# A nanobody against a MerR family regulator, substitution by substitution

The surface covered by this nanobody was a largely helical patch, mixing nonpolar and charged side chains, on a MerR family DNA-binding transcriptional regulator from Actinomycetes.

The target sequence: MTGLLSIGEFATVTHLSVKTLRHYHEAGLLTPERVDPHSGYRYYSADQIPTAQVIRRFRDLDMPVPEVRRLLAADVGDRGALIADHLALLQRRLAATSEAVGTLQRLLEPAPRPLDVVYRHEPAAG

The starting nanobody: QVQLVESGGGLVQPGGSLRLSCAASGFDIEDYFTNWYRQVPGQGLEWVTSILFPGFTDYADSVKGRFTVSRDNPKSTVSLQMNSLKPEDTGVYYCMAHKLIGPSSAHWGQGTQVTVSS

Backbone model:
Amino acid sequence: MTGLLSIGEFATVTHLSVKTLRHYHEAGLLTPERVDPHSGYRYYSADQIPTAQVIRRFRDLDMPVPEVRRLLAADVGDRGALIADHLALLQRRLAATSEAVGTLQRLLEPAPRPLDVVYRHEPAAG
Amino acid sequence: QVQLVESGGGLVQPGGSLRLSCAASGFDIEDYFTNWYRQVPGQGLEWVTSILFPGFTDYADSVKGRFTVSRDNPKSTVSLQMNSLKPEDTGVYYCMAHKLIGPSSAHWGQGTQVTVSS
């Protein structure tokens, strides 16, 4: 199949920038199918589109590039653990954010009023 | 020998549902990134969905919310549940599997026809 795309075409269809694609190549995260030996121009296969979209999705989940590369290179048994580690990190961030929101909400509340002094008296006989 | 065979295509009315299957033989489906593509008449191949492993899937915007991909490792199959089908979903659906790292030979099925028409 002759589905090679220039880096510009691949950037367009994957909604990534050319700069991002170059970075992914240098980081070993997404390697062009072919690099012209004379010009150095990068060509990608249409078969690489889903991989680029998966990378984008993990990046949207705040996974750093080296971690995404590690995930994609991992065997089946290790991939689950890497995802679970990132999930745990995001869950901790969520909990911390929720706690911060609660703290800010309490700072916006009026100061608690002292309870009124309750008059105490002995129970009536009887 | 590595083979992928798609099945489950057919004619369906708009709003209907179909379930496609991709049966893998000659390799361990767990080791591969499995994808669905479709070829709409007069257009090139369009990526539809991917499954890296159970619980991690991705979808093209045009099918998000309507299509669900899943994998059954014991049966060595990947399934595509297609709901709320539209005429623009008409095309030949191909299953493709490949390794994630390095240059790879993609393994393609022969395709299954899906036609959504009144």

Every structure and binding verdict here came from computation, not experiment. Numbering ran sequentially along each chain, not by an antibody scheme. A script chose the substitutions, all in the nanobody, and each candidate was compared with the current lead, the best design up to then.

## 1. Positions 30 and 98

The first candidate had tryptophan in place of Glu30 in CDR1 and leucine in place of His98 in CDR3. Glu30 had rested on target Val76, while His98 had grazed target Asp47 and Thr51. It ranked lower than the start. No reliable pose emerged, so contacts could not explain why.

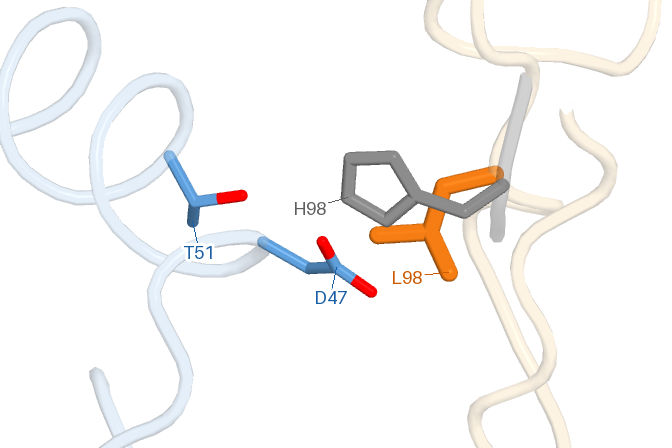
Leucine (orange) in place of His98 (gray), laid onto the earlier pose, with target Asp47 and Thr51 (blue). Dashes in these pictures mark polar contacts in a single prediction; only those that persist from model to model count as bonds in the text.

## 2. Positions 58 and 101

Next came phenylalanine in place of Asp58 in CDR2 and leucine in place of Ile101 in CDR3. The aspartate had touched target Arg57, the isoleucine target Leu72 and Ala73. This candidate was predicted to bind better and became the current lead. The new ring spread across target Gln53, Val54 and Arg57, and the leucine added target Arg69, although binder Phe56 left target Val54. Broader nonpolar packing at either site probably helped.

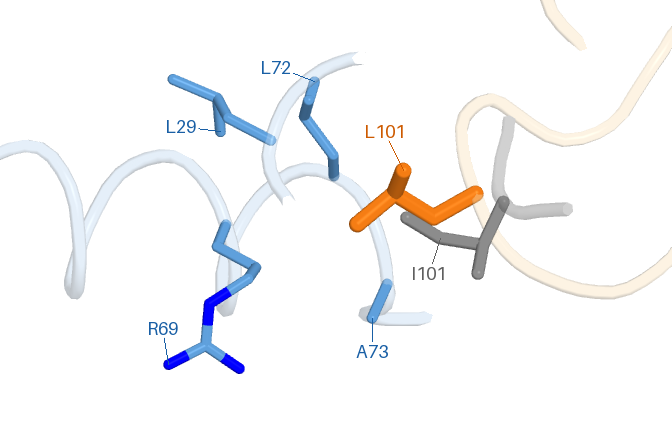
Leucine in place of Ile101, with target Arg69, Leu72 and Ala73.

## 3. Positions 29, 98 and 102

This candidate put phenylalanine in place of Ile29, asparagine in place of His98 and valine in place of Gly102. Only the histidine had kept even light contact, at target Pro50 and Thr51. The trio ranked higher and was carried forward. Asn98 brushed target Asp47 and Thr51, while the other two still lacked steady contacts. Binder Leu100 gained packing against target Thr51, suggesting an indirect effect through CDR3's shape.

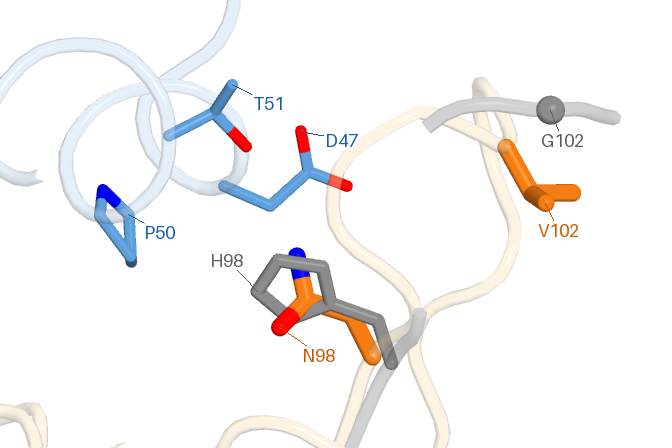
Asparagine in place of His98 and valine in place of Gly102, with target Asp47, Pro50 and Thr51.

## 4. Positions 53 and 58

In CDR2, glutamate went in place of Phe53, which had touched target Ile83, and isoleucine in place of Phe58, which had covered target Gln53, Val54 and Arg57. The ranking hardly moved, and the current lead stayed. Ile58 kept those partners, and Glu53 formed a salt bridge with target Arg79, perhaps offsetting the lost ring packing.

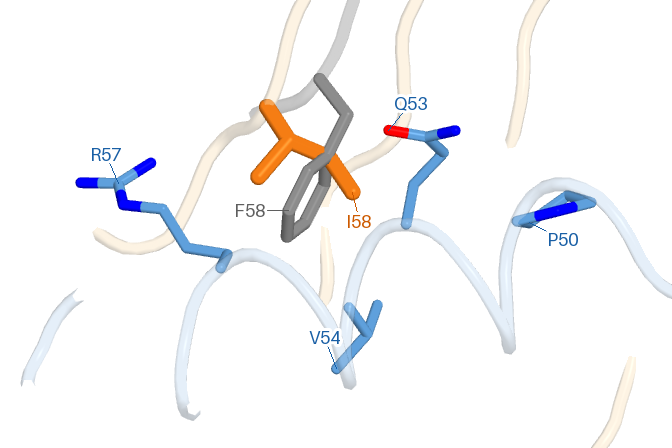
Isoleucine in place of binder Phe58, with target Gln53, Val54 and Arg57.

## 5. Positions 31, 50 and 101

Here phenylalanine stood in place of Asp31, methionine in place of Ser50 and isoleucine in place of Leu101. On the target, the aspartate had grazed Val76 and Arg79, the serine had skimmed Pro50, and the leucine had covered Leu72 and Ala73. Predicted binding was far worse, with no dependable pose. Isoleucine had been tolerated in the starting design, so suspicion fell more on the two bulkier newcomers.

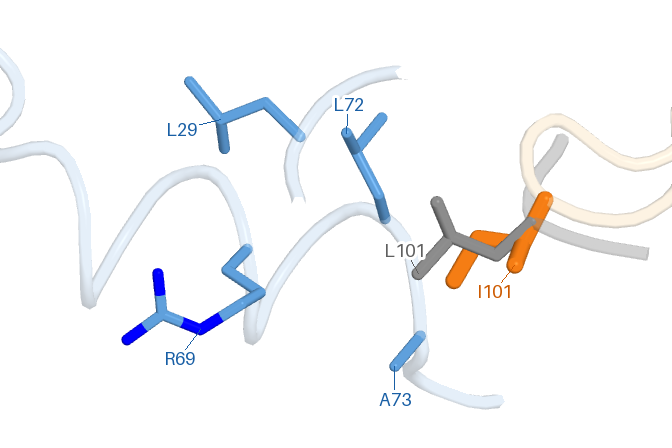
Isoleucine in place of Leu101, with target Leu72 and Ala73.

## 6. Positions 33, 50 and 101

Tryptophan in place of Phe33 in CDR1 came with isoleucine in place of Ser50 and arginine in place of Leu101. Phe33 had lain on target Pro50 and Val54, Ser50 beside that proline, and Leu101 on target Leu72 and Ala73. The candidate ranked lower. Arg101 kept the leucine's partners, but Trp33 and Ile50 both met target Val54 without packing on the proline, which suggested crowding.

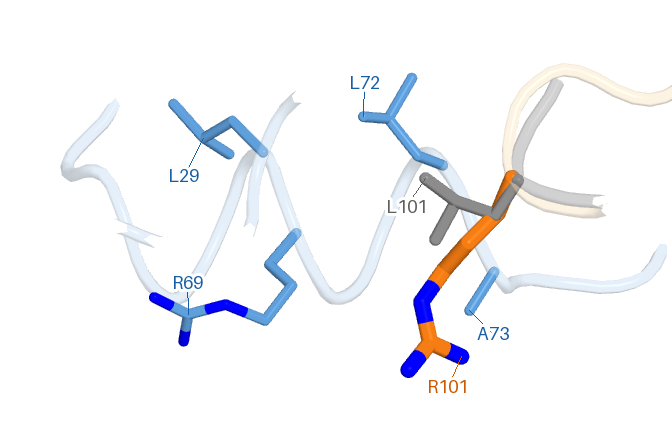
Arginine in place of Leu101, with target Arg69, Leu72 and Ala73.

## 7. Positions 30, 31 and 101

The substitutions were proline in place of Glu30, valine in place of Asp31 and tyrosine in place of Leu101. Both acids had bordered target Val76, and the leucine target Leu72 and Ala73. This one was predicted to bind worse. Tyr101 hydrogen-bonded to the backbone of target Gly28 and Leu29, but both CDR1 positions lost steady contact, possibly outweighing that gain.

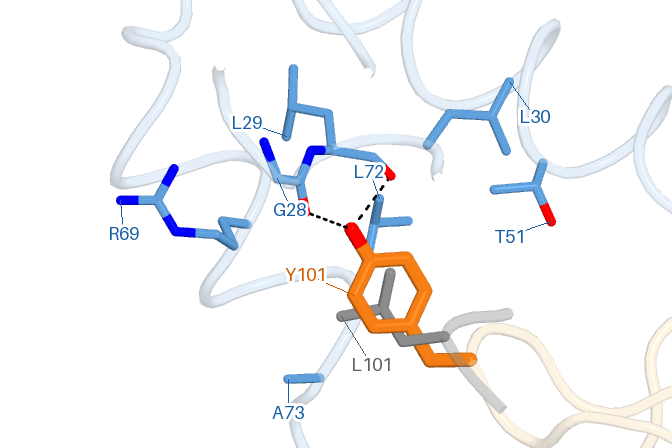
Tyrosine in place of Leu101, with target Gly28, Leu29, Leu72 and Ala73.

## 8. Positions 58 and 101

Isoleucine in place of Phe58 returned, now with glutamine in place of Leu101. The ring had spanned target Gln53, Val54 and Arg57, the leucine target Leu72 and Ala73. The candidate ranked about level with the current lead, which remained. Ile58 retained only target Gln53, and Gln101 only target Ala73. The contacts did not explain why thinner packing cost so little.

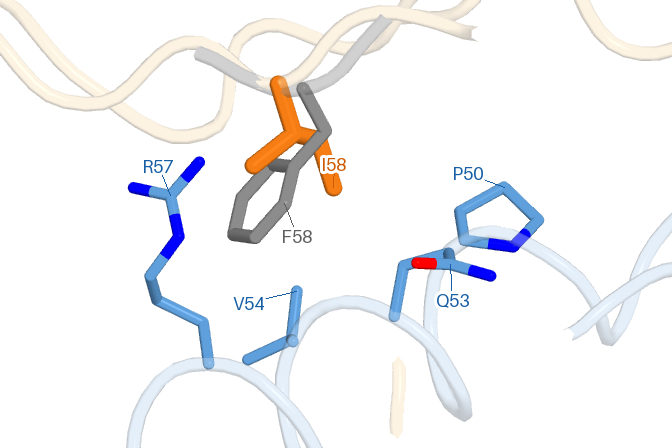
Isoleucine in place of binder Phe58, with target Pro50, Gln53, Val54 and Arg57.

## 9. Positions 33, 53 and 56

Three rings changed together: leucine in place of Phe33, proline in place of Phe53 and leucine in place of Phe56. Their respective target partners had been Pro50 and Val54; Ile83; and Arg57 and Phe58. The result ranked far lower. Leu33 merely grazed target Pro50, Pro53 met target Val76, and Leu56 kept only target Phe58. Binder Tyr37, Met96 and Leu100 also lost contacts, so the loosening apparently spread.

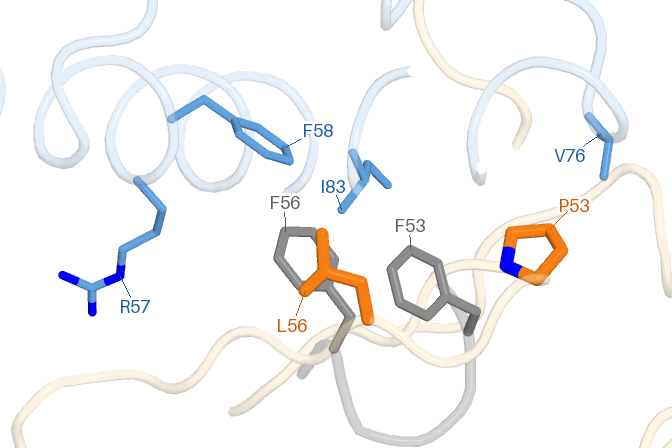
Leucine in place of Phe56 and proline in place of Phe53, with target Arg57, Phe58, Val76 and Ile83.

## 10. Positions 58, 104 and 106

This candidate carried tyrosine in place of Phe58, lysine in place of Ser104 and asparagine in place of Ala106. The phenylalanine had covered target Gln53, Val54 and Arg57, the serine had no steady partner, and the alanine had brushed target Asp47. It ranked lower. Tyr58 kept the ring's partners, and Asn106 hydrogen-bonded to target Asp47. Target Asp75 gained a salt bridge with binder Lys99 but also neared binder Asp31, a repulsion that may have contributed.

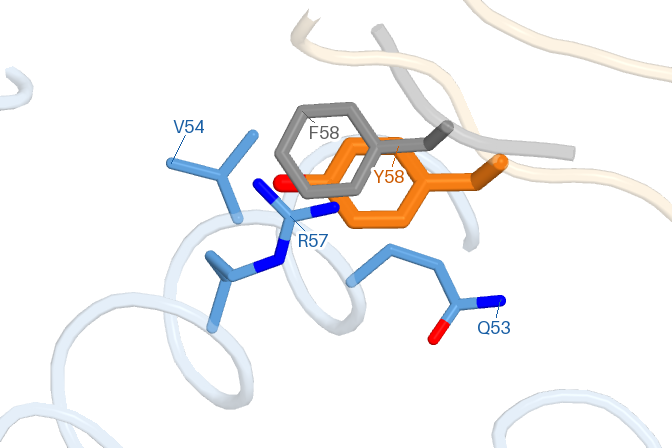
Tyrosine in place of binder Phe58, with target Gln53, Val54 and Arg57.

## 11. Positions 31, 100 and 101

Isoleucine in place of Asp31 accompanied valine in place of Leu100 and glutamate in place of Leu101. Asp31 had skimmed target Val76 and Arg79, while the leucines together had covered target Thr51, Val54, Leu72 and Ala73. Binding was predicted to be far worse. Ile31 gained contacts, but Val100 lost target Val54 and a backbone hydrogen bond to target Thr51, and Glu101 scarcely reached its partners. A shorter side chain and an acid probably suited this mostly nonpolar patch poorly.

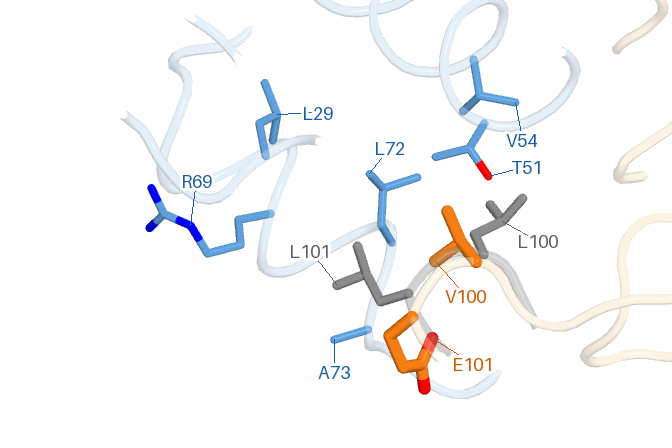
Valine in place of Leu100 and glutamate in place of Leu101, with target Thr51, Val54, Leu72 and Ala73.

## 12. Positions 33 and 104

Methionine went in place of Phe33, which had rested on target Pro50 and Val54, and glycine in place of Ser104, which had no steady contact. The pair ranked higher and became the current lead. Met33 kept both partners and Gly104 stayed clear, while binder Leu100 lost its hydrogen bond. Flexible methionine may have fitted more easily, though glycine could also have relaxed CDR3.

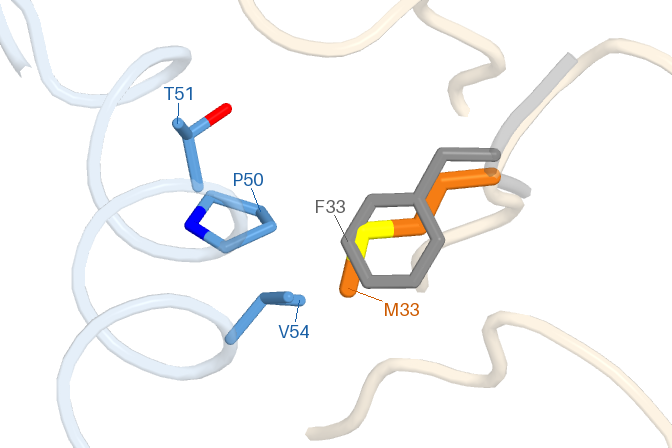
Methionine in place of Phe33, with target Pro50, Thr51 and Val54.

## 13. Positions 53, 54 and 56

CDR2 received glycine in place of both Phe53 and Pro54, and leucine in place of Phe56. Phe53 had by now only grazed target Ile83, Pro54 had no steady partner, and Phe56 had leaned on target Arg57 and Phe58. Predicted to bind better, this became the current lead. Both glycines skimmed target Val76, Leu56 reached target Ile83, binder Phe58 met the target's own Phe58, and the backbone of binder Tyr59 hydrogen-bonded to target Arg57. A more pliable loop plausibly allowed this resettling.

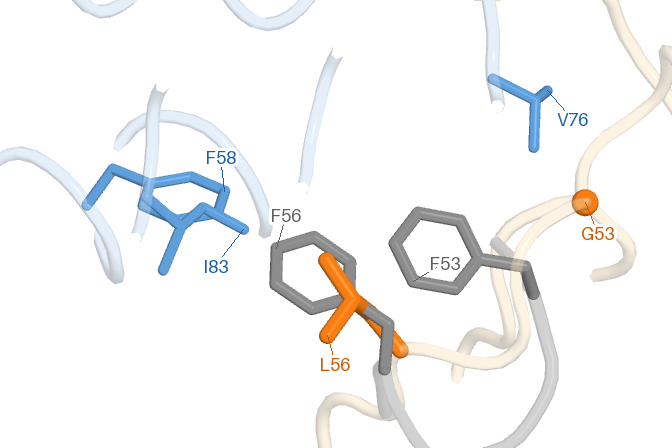
Leucine in place of Phe56 and glycine in place of Phe53, the old binder laid onto the new pose, with target Phe58, Val76 and Ile83.

## 14. Positions 35, 58 and 101

Next were histidine in place of Asn35, glutamate in place of Phe58 and tyrosine in place of Leu101. On the target, the asparagine had touched Pro50, the ring Val54, Arg57 and Phe58, and the leucine Leu72 and Ala73. The candidate ranked far lower and could not be placed with confidence. Crowding at the proline or a buried charge might have been responsible, but no substitution was tested alone.

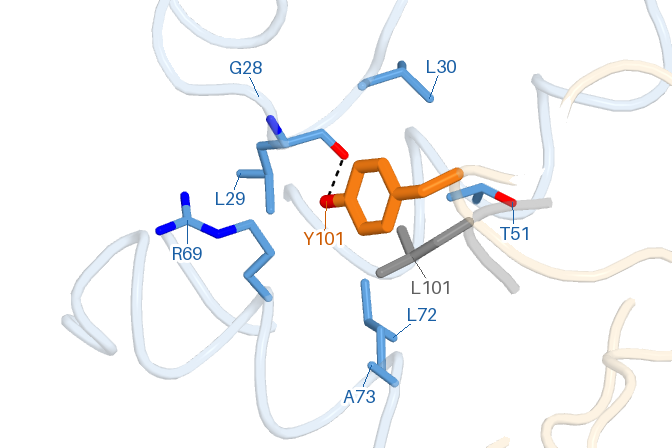
Tyrosine in place of Leu101, with target Leu29, Leu72 and Ala73.

## 15. Positions 50, 53 and 104

Threonine in place of Ser50 joined phenylalanine in place of Gly53 and arginine in place of Gly104. These small residues had lightly touched target Pro50, Val76 and Glu33, respectively. The prediction was for far worse binding. Yet Thr50 brushed target Pro50 and Val54, Phe53 lay against target Arg79, and Arg104 formed a salt bridge with target Glu33. The contacts did not explain the fall, though lost loop flexibility might have.

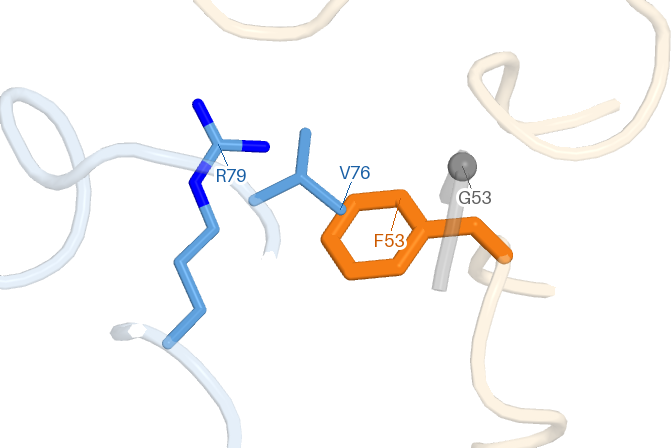
Phenylalanine in place of Gly53, with target Val76 and Arg79.

## 16. Positions 59 and 101

Glycine came in place of Tyr59, whose backbone had bonded to target Arg57, and tryptophan in place of Leu101, which had covered target Leu72 and Ala73. This pairing ranked lower. Trp101 added target Leu29, but Gly59 lost the hydrogen bond, perhaps because glycine held the backbone less firmly.

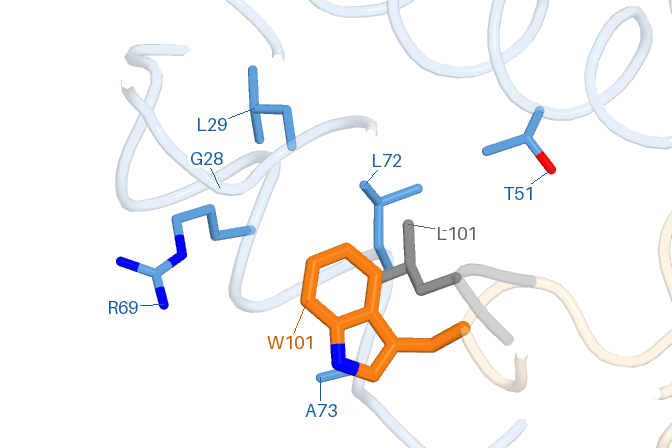
Tryptophan in place of Leu101, with target Leu29, Leu72 and Ala73.

## 17. Positions 35, 58 and 103

This candidate had isoleucine in place of Asn35, leucine in place of Phe58 and glutamate in place of Pro103. The asparagine had met target Pro50, the ring had covered target Val54, Arg57 and Phe58, and the proline had grazed target Thr31 and Glu33. It was predicted to bind far worse. Without a trustworthy pose the cause remained open, although candidate 14 had also altered positions 35 and 58.

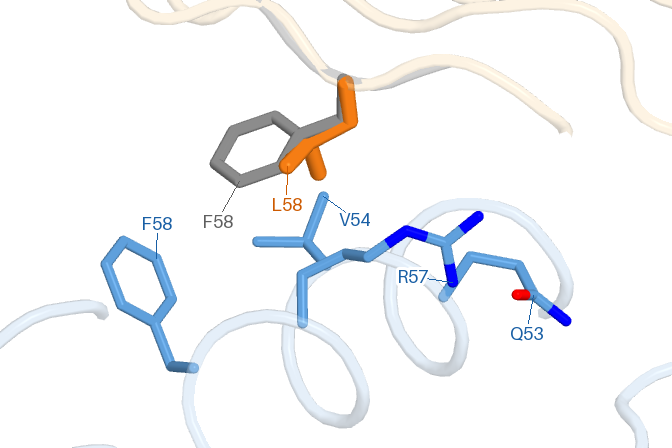
Leucine in place of binder Phe58, laid onto the earlier pose, with target Val54, Arg57 and Phe58.

## 18. Positions 33 and 53

Tyrosine went in place of Met33, which had sat on target Pro50, and glutamine in place of Gly53, which had skimmed target Val76. The candidate ranked lower. Gln53 pressed against that valine, while Tyr33 exchanged packing on the proline for a hydrogen bond to target Thr51, possibly a poor trade.

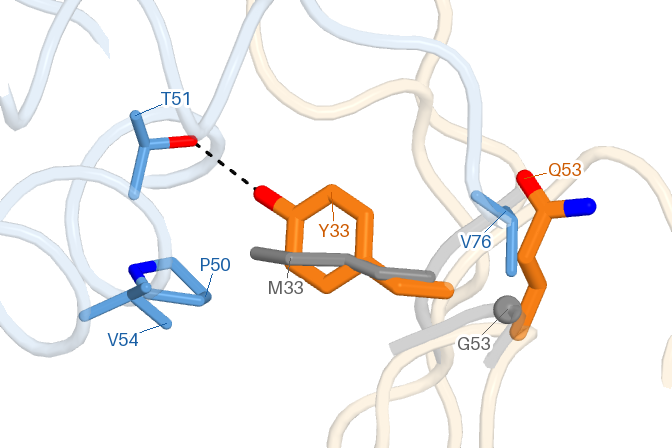
Tyrosine in place of Met33 and glutamine in place of Gly53, with target Pro50, Thr51 and Val76.

## What the target wanted from a binder

The best design was candidate 13, which also inherited the substitutions of candidates 2, 3 and 12. It ranked far higher than the start, with a confidently predicted interface.

Its sequence: QVQLVESGGGLVQPGGSLRLSCAASGFDFEDYMTNWYRQVPGQGLEWVTSILGGGLTFYADSVKGRFTVSRDNPKSTVSLQMNSLKPEDTGVYYCMANKLLVPGSAHWGQGTQVTVSS

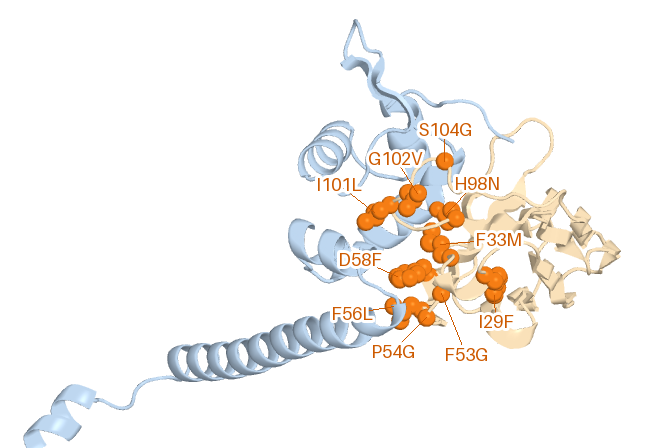
The final complex, with the target pale blue, the binder pale orange and side chains differing from the start as orange spheres.

The predictions favored close packing around target Pro50, supplied by binder Met33, Asn35, Tyr37, Trp47 and Met96. Nearby, binder Tyr37 hydrogen-bonded to the backbone of target Ala46, and binder Trp108 to target Asp47. In CDR2 they favored phenylalanine at 58 against target Val54, Arg57 and Phe58, although isoleucine had been tolerated earlier. Alongside it went glycines at 53 and 54, Leu56 on target Ile83, and Tyr59 with its backbone bond. In CDR3 they favored leucines at 100 and 101, over target Thr51, Leu72 and Ala73.

They disfavored candidates that enlarged binder Ser50, replaced Asn35, put tryptophan, tyrosine or leucine at 33, or brought a charge or an aromatic ring to 101. Because substitutions always came in groups, each preference remained an inference. New salt bridges never accompanied a higher rank, and the predictions leaned instead toward snug, mostly nonpolar packing.